The target was a type II toxin-antitoxin system RelE/ParE family toxin from Campylobacterota.

Target sequence: MKILCTETFEKQLKHILKPMANQNFEDTKKFKTYLDTILINIPTKAAKYKKSVYYDNENVKDVEYEQYTIVFYIDELNNSYVILGIFDKNN

Starting minibinder sequence: MTIEELEKKIEEAEKEYEGYEVLLSGFLYLIELNEDLTKEEVKELYKEYFEEILKNPDNPDFKDELEKFYEKSLKIVLLEWEIVQLKKNQ

Folding the sequences together gives this model.
């Protein structure tokens, strides 16, 4: 089982982390750590998450965490989960 | 080593192990933002980070895969830290 991500996700995450780190580096580390605990458990919890409102595809689902939406794709052919993006719902 | 040589070593390490690259994405950026971290501080931060990650898998079958990823990815983390140091001095 693999948990991969796209370049879009990486750019979006940097956009979130940079201003957060400027305010408080330790809080930013905690945010990233907690985010990753959500991500590593996506494979066991994928059935709980709702179909994404952003993609017309039953294998794309949304995870809500605080003000953020995380979008992931279930790639059954490659036995993997691909994180497509992360963004602030209020921006 | 040059930045180019370090980048090649990272590329080789990434080919040997794939599956949890999402865990590195933000962590490497935090190292980049905090250029004054020493090598030992980076090792400790990554160790603490990964220890917390390892406490949280709902499925224990992932633990062995994550431990293997930690071993391989620590090399990547330290190589990326060296690139940050070289760029800081350019």
């Amino acid at each position: 089982m693999k948990i991969l991500c796209t370049e879009t996700f990486e750019k979006q995450l940097k956009h979130i982390l940079k201003p957060m780190a400027n305010q408080n580096f330790e809080d930013t580390k905690k945010f990233k750590t907690y985010l990753d605990t959500i991500l590593i458990n996506i494979p066991t919890k994928a059935a709980k998450y709702k179909k994404s409102v952003y993609y017309d595809n039953e294998n794309v689902k949304d995870v809500e965490y605080e003000q953020y939406t995380i979008v992931f794709y279930i790639d059954e052919l490659n036995n993997s989960y691909v994180i497509l993006g992360i963004f602030d719902k209020n921006n | 080593m040059t930045i180019e040589e370090l980048e090649k070593k990272i590329e080789e390490a990434e080919k040997e192990y794939e599956g949890y690259e999402v865990l590195l994405s933000g962590f490497l950026y935090l190292i980049e933002l905090n250029e004054d971290l020493t090598k030992e501080e980076v090792k400790e931060l990554y160790k603490e980070y990964f220890e917390e990650i390892l406490k949280n898998p709902d499925n224990p079958d992932f633990k062995d895969e994550l431990e293997k990823f930690y071993e391989k990815s620590l090399k990547i983390v330290l190589l990326e830290w060296e690139i940050v140091q070289l760029k800081k001095n350019q």

Every structure here was predicted, and every binding outcome was inferred from those models rather than measured.

## Design 1: D58G

The edit D58G left predicted binding about the same as in the starting binder, which remained the template, the best design so far and the basis for the next edit. Binder D58, in a loop, had formed a salt bridge with target K45 and a backbone hydrogen bond with target N41. Glycine only grazed N41. These polar contacts may have added little because water competes well for such groups.

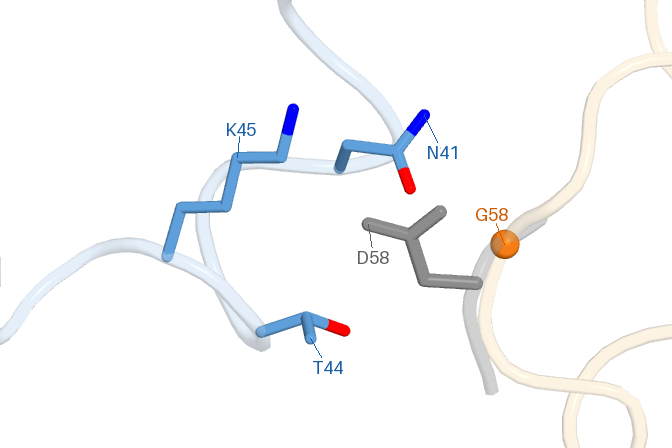
D58G is shown with the old residue in gray, the new one in orange, and target N41, T44 and K45 in blue. These views use one predicted model apiece and draw its polar contacts as dashes; the text counts only contacts that most of the models share.

## Design 2: Y49I+E65D

With Y49I+E65D, the modelled interface was of much the same quality, and neither edit was kept. In binder helix 3, Y49 had rested against target T33 and D36 and hydrogen-bonded to D36. Isoleucine, shorter and without a hydroxyl, scarcely reached either. In helix 4, E65D removed a faint contact with target M1. The tyrosine's hydrogen bond appeared dispensable in this setting.

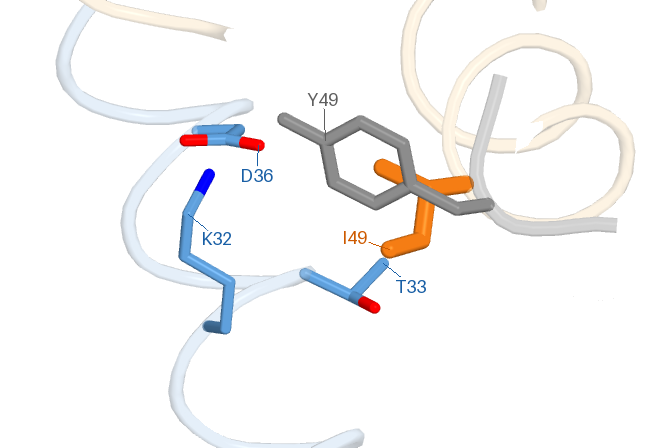
Y49I is shown with target K32, T33 and D36.

## Design 3: L30W+L33I

L30W+L33I made predicted binding weaker, so the template stayed. Both positions lay in binder helix 2. W30 met the same target residues as the leucine had: F25, T28, K29 and K32. Position 33 exchanged target K18 for F25, and binder S25 lost its contact with target E10. A bulky ring or a β-branched side chain could have shifted the helix, but the pair did not separate these possibilities.

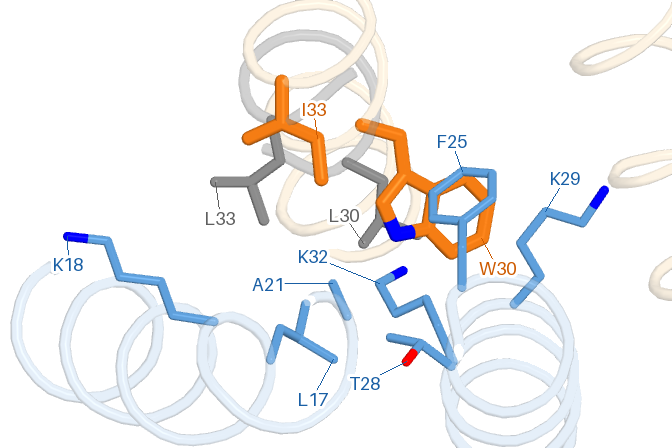
L30W+L33I is shown with target L17, K18, A21, F25, T28, K29 and K32.

## Design 4: E65D+L66E

After E65D+L66E, the modelled interface deteriorated sharply, and the pair was discarded. In binder helix 4, E65 and L66 had only brushed target M1 and I40, respectively, and their replacements made no stable contact. Farther away, binder Y20 and V22 lost target I3 and F9, and binder L23 lost its backbone hydrogen bond to target K32, although binder L33 and L45 gained contacts. Replacing a leucine with a charge may have disturbed the binder's own packing.

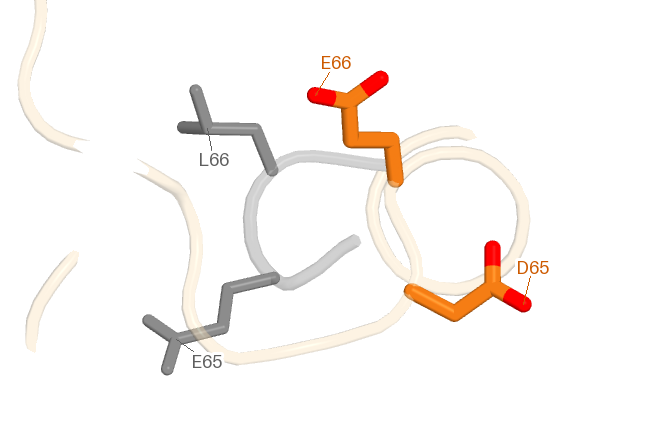
E65D+L66E is shown with the old binder laid onto the new pose and no target residue near enough to draw.

## Design 5: E21R+I53L

E21R+I53L gave stronger predicted binding and became the template. In binder helix 2, E21 had made only glancing contact with target I3 and L4, whereas arginine formed a salt bridge with target E10. In helix 3, L53 kept the isoleucine's contacts with target D36 and I40 and added T37. Both a complementary charge and a better-fitting hydrophobic shape were plausible contributors, and neither was tested alone.

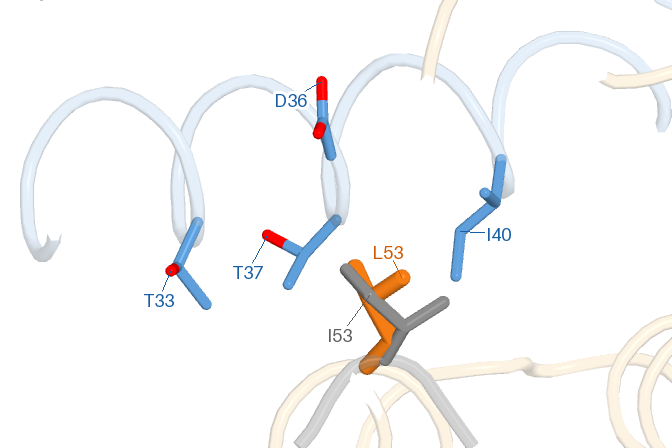
I53L is shown with target T33, D36, T37 and I40.

## Design 6: L30V+N56Y

With L30V+N56Y, predicted binding was much weaker than for the new template, which was retained. Binder L30 had touched target F25, K29 and K32, but the shorter valine reached only F25. In helix 3, Y56 preserved the asparagine's contact with target T37 and its backbone hydrogen bond to target N41. The contacts suggested lost reach at position 30, though a cost from the tyrosine could not be excluded.

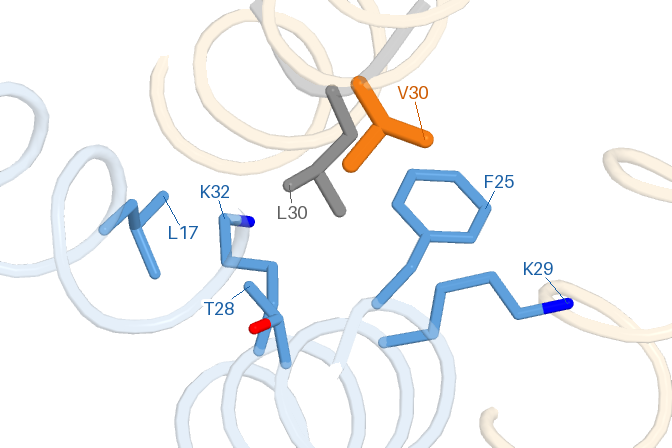
L30V is shown with target L17, F25, T28, K29 and K32.

## Design 7: G19Q+L30W

G19Q+L30W caused the modelled interface to deteriorate and was not kept. In binder helix 2, G19 had shared a backbone-to-backbone hydrogen bond with target I3. Glutamine lay against target K2 instead, and binder V22 also lost I3. W30 retained target F25 and K29 but not K32. Added bulk at either position may have unseated the helix.

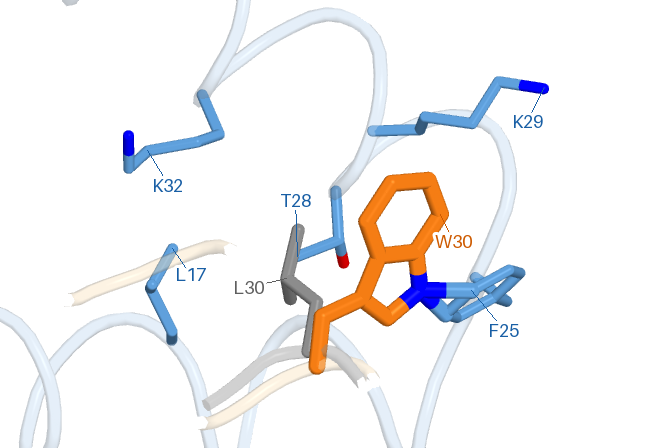
L30W is shown with target L17, F25, T28, K29 and K32.

## Design 8: P57I

The single edit P57I improved the modelled interface and was carried forward. In the binder loop after helix 3, both proline and isoleucine leaned on target I40, so no new partner explained the gain. Isoleucine may have covered that hydrophobic side chain better, or removing proline may have let the loop settle more comfortably.

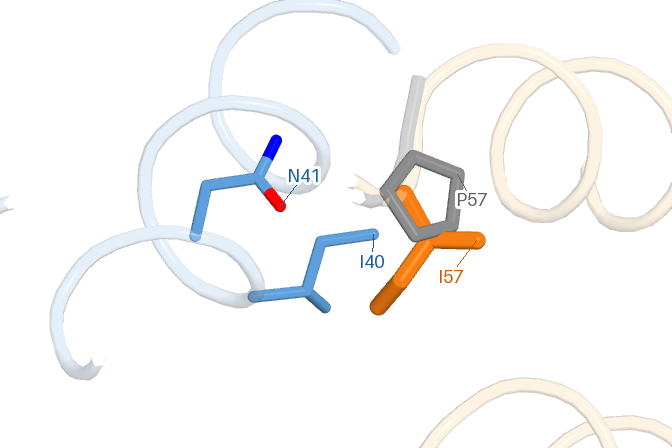
P57I is shown with target I40 and N41.

## Design 9: L23F+L45R

For L23F+L45R, predicted binding was far weaker, and the template was unchanged. In binder helix 2, F23 kept the leucine's contacts with target D36 and I40 and added I3 and L39, but lost the backbone hydrogen bond to target K32. In helix 3, R45 gave up target K29 and only skimmed F25. The ring may have displaced the backbone, or the arginine may have been repelled by K29.

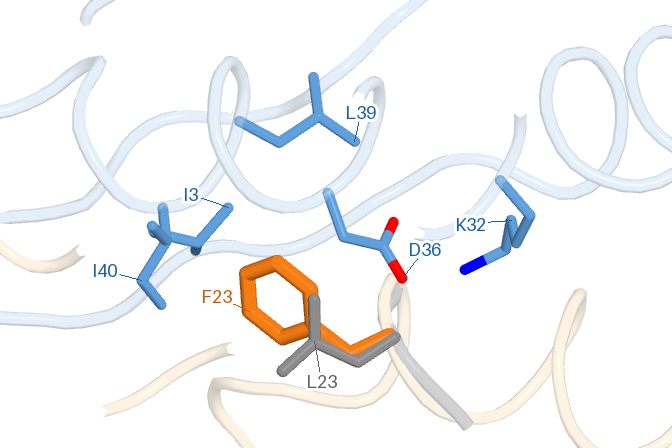
L23F is shown with target I3, K32, D36, L39 and I40.

## Design 10: G26A

G26A alone made the modelled interface deteriorate severely, and glycine was retained. Binder G26, in helix 2, had lightly touched target L13, L17 and K32. Alanine pressed against K32, while binder L23 lost its backbone hydrogen bond to that residue and binder L53 lost target I40. Contacts gained elsewhere did not compensate. The helix probably approached the target too closely here to accommodate even a methyl group.

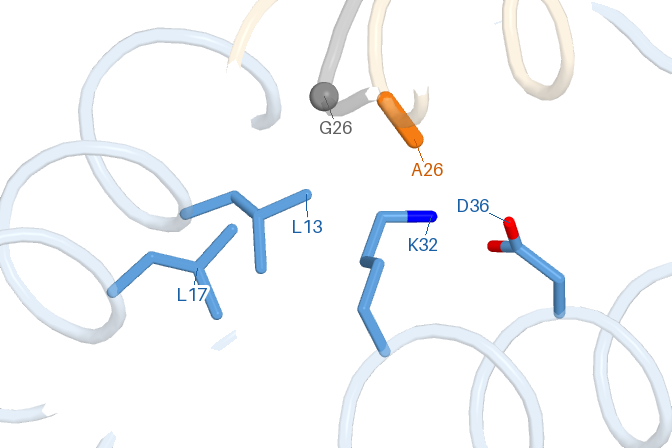
G26A is shown with target L13, L17, K32 and D36.

## Design 11: L45M+E52H

With L45M+E52H, predicted binding was stronger, and both helix 3 edits entered the template. The flexible M45 kept target K29 and also reached F25, an aromatic partner well suited to methionine. Binder E52 had contacted only target T33, whereas histidine added Y34 and T37 and hydrogen-bonded to T37. Binder L30 also gained target L17. This design alone could not divide the credit between the edits.

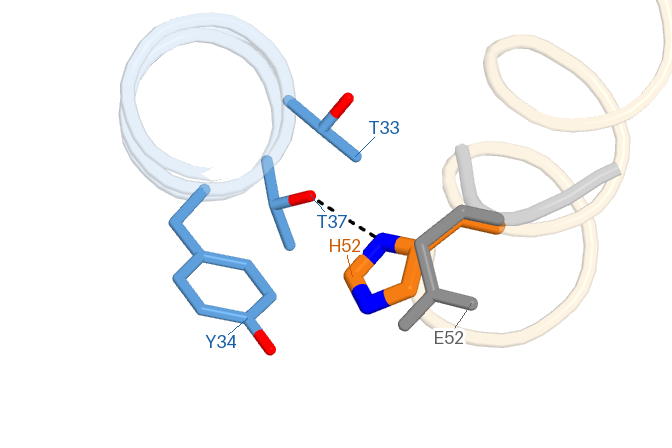
E52H is shown with target T33, Y34 and T37.

## Design 12: H52S

H52S made no appreciable difference to predicted binding, so the template kept histidine. The small serine lost target Y34 and the hydrogen bond to target T37, remaining only at the fringe of T33 and T37. The histidine's contacts therefore seemed less important than they had looked.

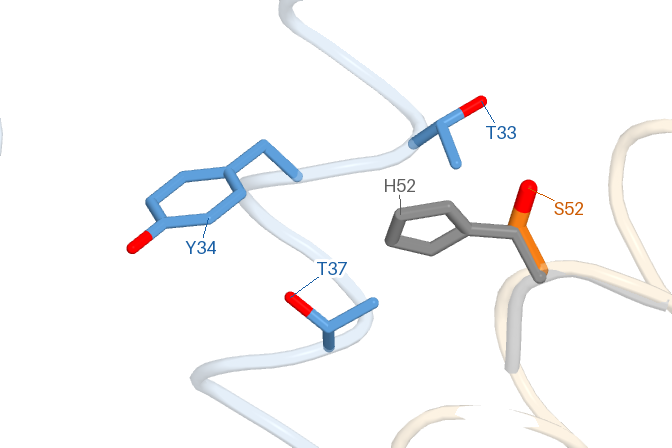
H52S is shown with target T33, Y34 and T37.

## Design 13: H52A

Under H52A, the modelled interface again held steady, and the template stayed. Alanine hardly reached target T33 and T37, and its side chain could not hydrogen-bond. Together with serine, it marked binder position 52 as tolerant and suggested, indirectly, that L45M or simply removing the glutamate had mattered in design 11.

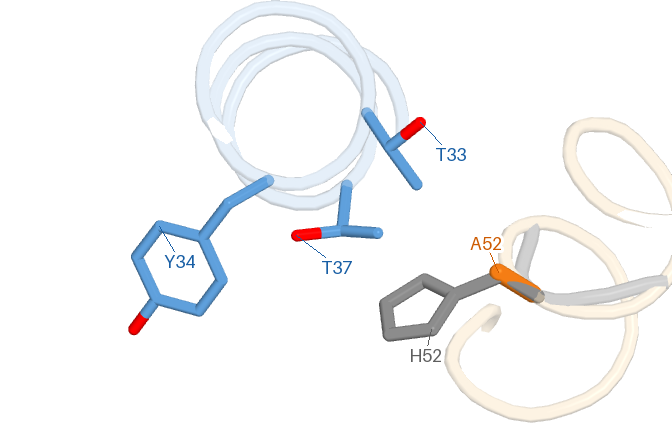
H52A is shown with target T33, Y34 and T37.

## Design 14: L23R+L53I

L23R+L53I led to much weaker predicted binding and was set aside. Binder L23 had lain against target D36 and I40 with a backbone hydrogen bond to K32, but arginine found no lasting contact. Returning position 53 to isoleucine lost target T37 and I40, leaving D36. Binder R21 also left target E10 for M1 and I3, suggesting a shifted pose. A long, charged side chain probably suited the surface around I40 poorly, although the reversion may have contributed.

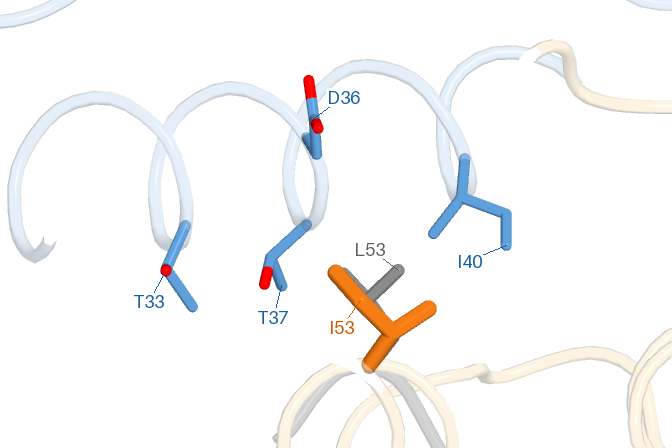
L53I is shown with target T33, D36, T37 and I40.

## Design 15: Y29F+I57P

With Y29F+I57P, the modelled interface deteriorated, and neither edit was adopted. In binder helix 2, F29 kept the tyrosine's contacts with target K14, L17 and K18. Proline at 57 lost target I40 and only brushed N41, while binder H52 lost target T37 and binder L30 lost target L17. Undoing the gain of design 8 was the likelier cause, but the missing hydroxyl was not tested separately.

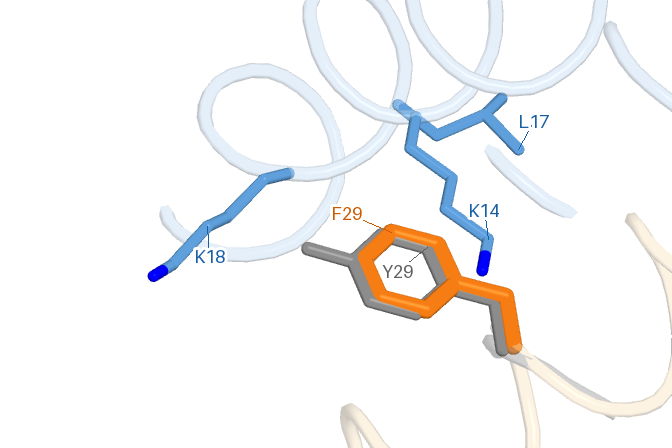
Y29F is shown with target K14, L17 and K18.

## Design 16: L30W

On its own, L30W made predicted binding far weaker, so leucine stayed. Tryptophan kept target F25 and K32 but traded L17 for K29. Nearby, binder L33 lost target K18 and A21, and binder L37 lost target F25. The large indole probably held its neighbors away from this patch, consistent with the poorer results of both earlier designs containing it.

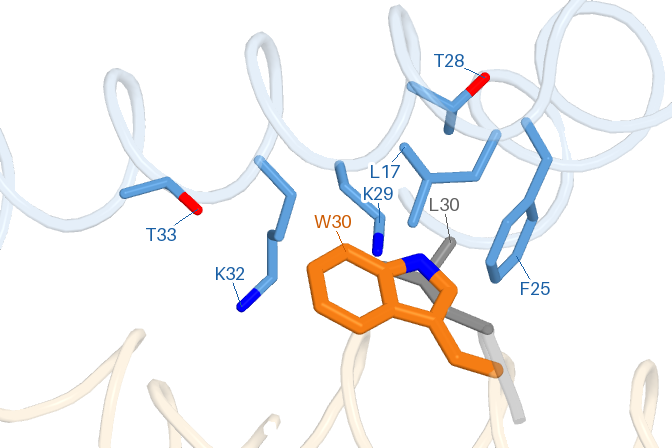
L30W is shown with target L17, F25, T28, K29, K32 and T33.

## Design 17: L23R+D58G

Following L23R+D58G, the modelled interface deteriorated greatly, and the template was retained. Binder R23 lost the leucine's contacts and merely grazed target I3. G58 kept the backbone hydrogen bond to target N41 but lost the hydrogen bond to T44 and the salt bridge with K45. Binder R21 again lost its salt bridge with target E10. Because D58G had been neutral alone, albeit on an earlier template, L23R was the more likely cause.

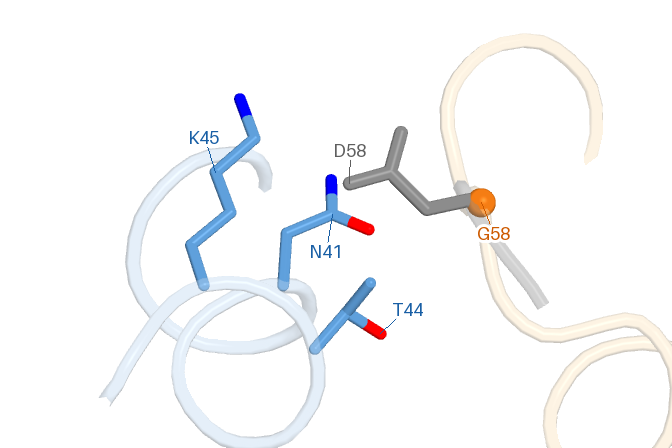
D58G is shown with target N41, T44 and K45.

## Design 18: L37A+L53Y

L37A+L53Y gave much weaker predicted binding and was dropped. Binder L37, in the loop after helix 2, had rested on target F25, which alanine no longer reached. Y53 kept target D36 and I40 and gained a hydrogen bond to D36, but lost T37, as did binder H52. Reduced cover of F25, crowding by the tyrosine, or both may have outweighed the new bond.

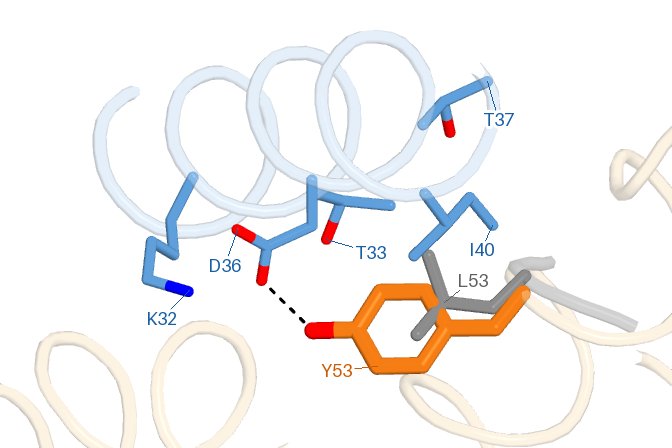
L53Y is shown with target K32, T33, D36, T37 and I40.

## Design 19: R21K+V22K

With R21K+V22K, predicted binding was weaker, and the template stood. Binder R21 had contacted target C5 and formed a salt bridge with E10, whereas K21 had no steady partner. Next to it in helix 2, K22 took over the salt bridge and kept target C5, but lost the valine's backbone hydrogen bond to target K32. Binder L23 also lost target I40. Preserving the charge pair was apparently not enough when the surrounding fit changed.

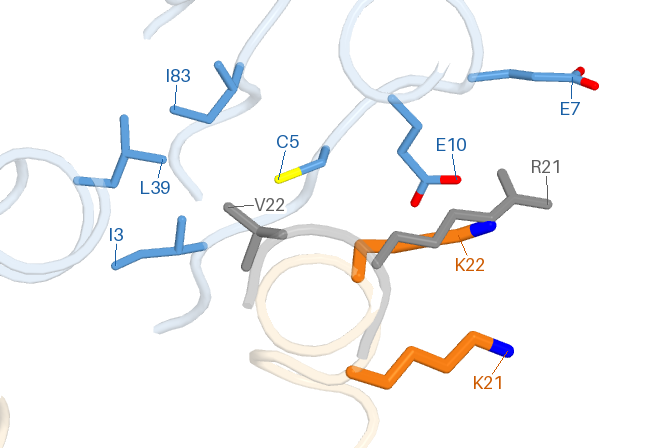
R21K+V22K is shown with target I3, C5, E7, E10, L39 and I83.

## What the predictions favored

The best design was design 11, which carried E21R+L45M+E52H+I53L+P57I relative to the start. Its predicted binding was far stronger than the starting binder's, and its interface was modelled with confidence.

Final sequence: MTIEELEKKIEEAEKEYEGYRVLLSGFLYLIELNEDLTKEEVKEMYKEYFEHLLKNIDNPDFKDELEKFYEKSLKIVLLEWEIVQLKKNQ

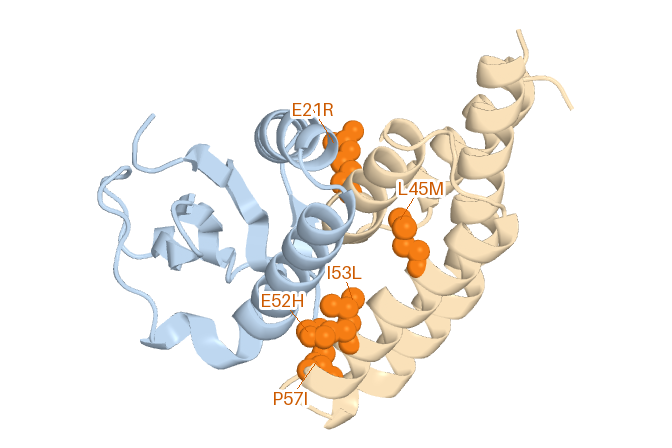
The whole final complex is shown with the target in pale blue, the binder in pale orange, and side chains that differ from the start as orange spheres.

The predictions favored a closely seated binder helix 2. That meant glycine at 26, leucine at 23 against target D36 and I40, and leucine at 30 against target L17, F25 and K32. An aromatic ring at 29 lay along target K14, L17 and K18. Arginine at 21 facing target E10, with valine at 22, fared better than a pair of lysines.

Around this helix, the models favored medium-sized hydrophobic side chains: binder L33 by target K18 and A21, binder L37 and M45 around target F25, and binder L53 and I57 over target I40. Of these, only I57 was tested alone. Polar contacts from binder positions 49, 52 and 58 could be lost at little predicted cost in the templates where their removal was neutral.

The clearest changes to avoid were alanine at binder position 26 and tryptophan at 30. Paired edits also argued, less directly, against valine at 30, arginine or phenylalanine at 23, and a charge in place of binder L66. Overall, the predictions favored side chains sized to preserve the close fit over those that simply added bulk or hydrogen bonds.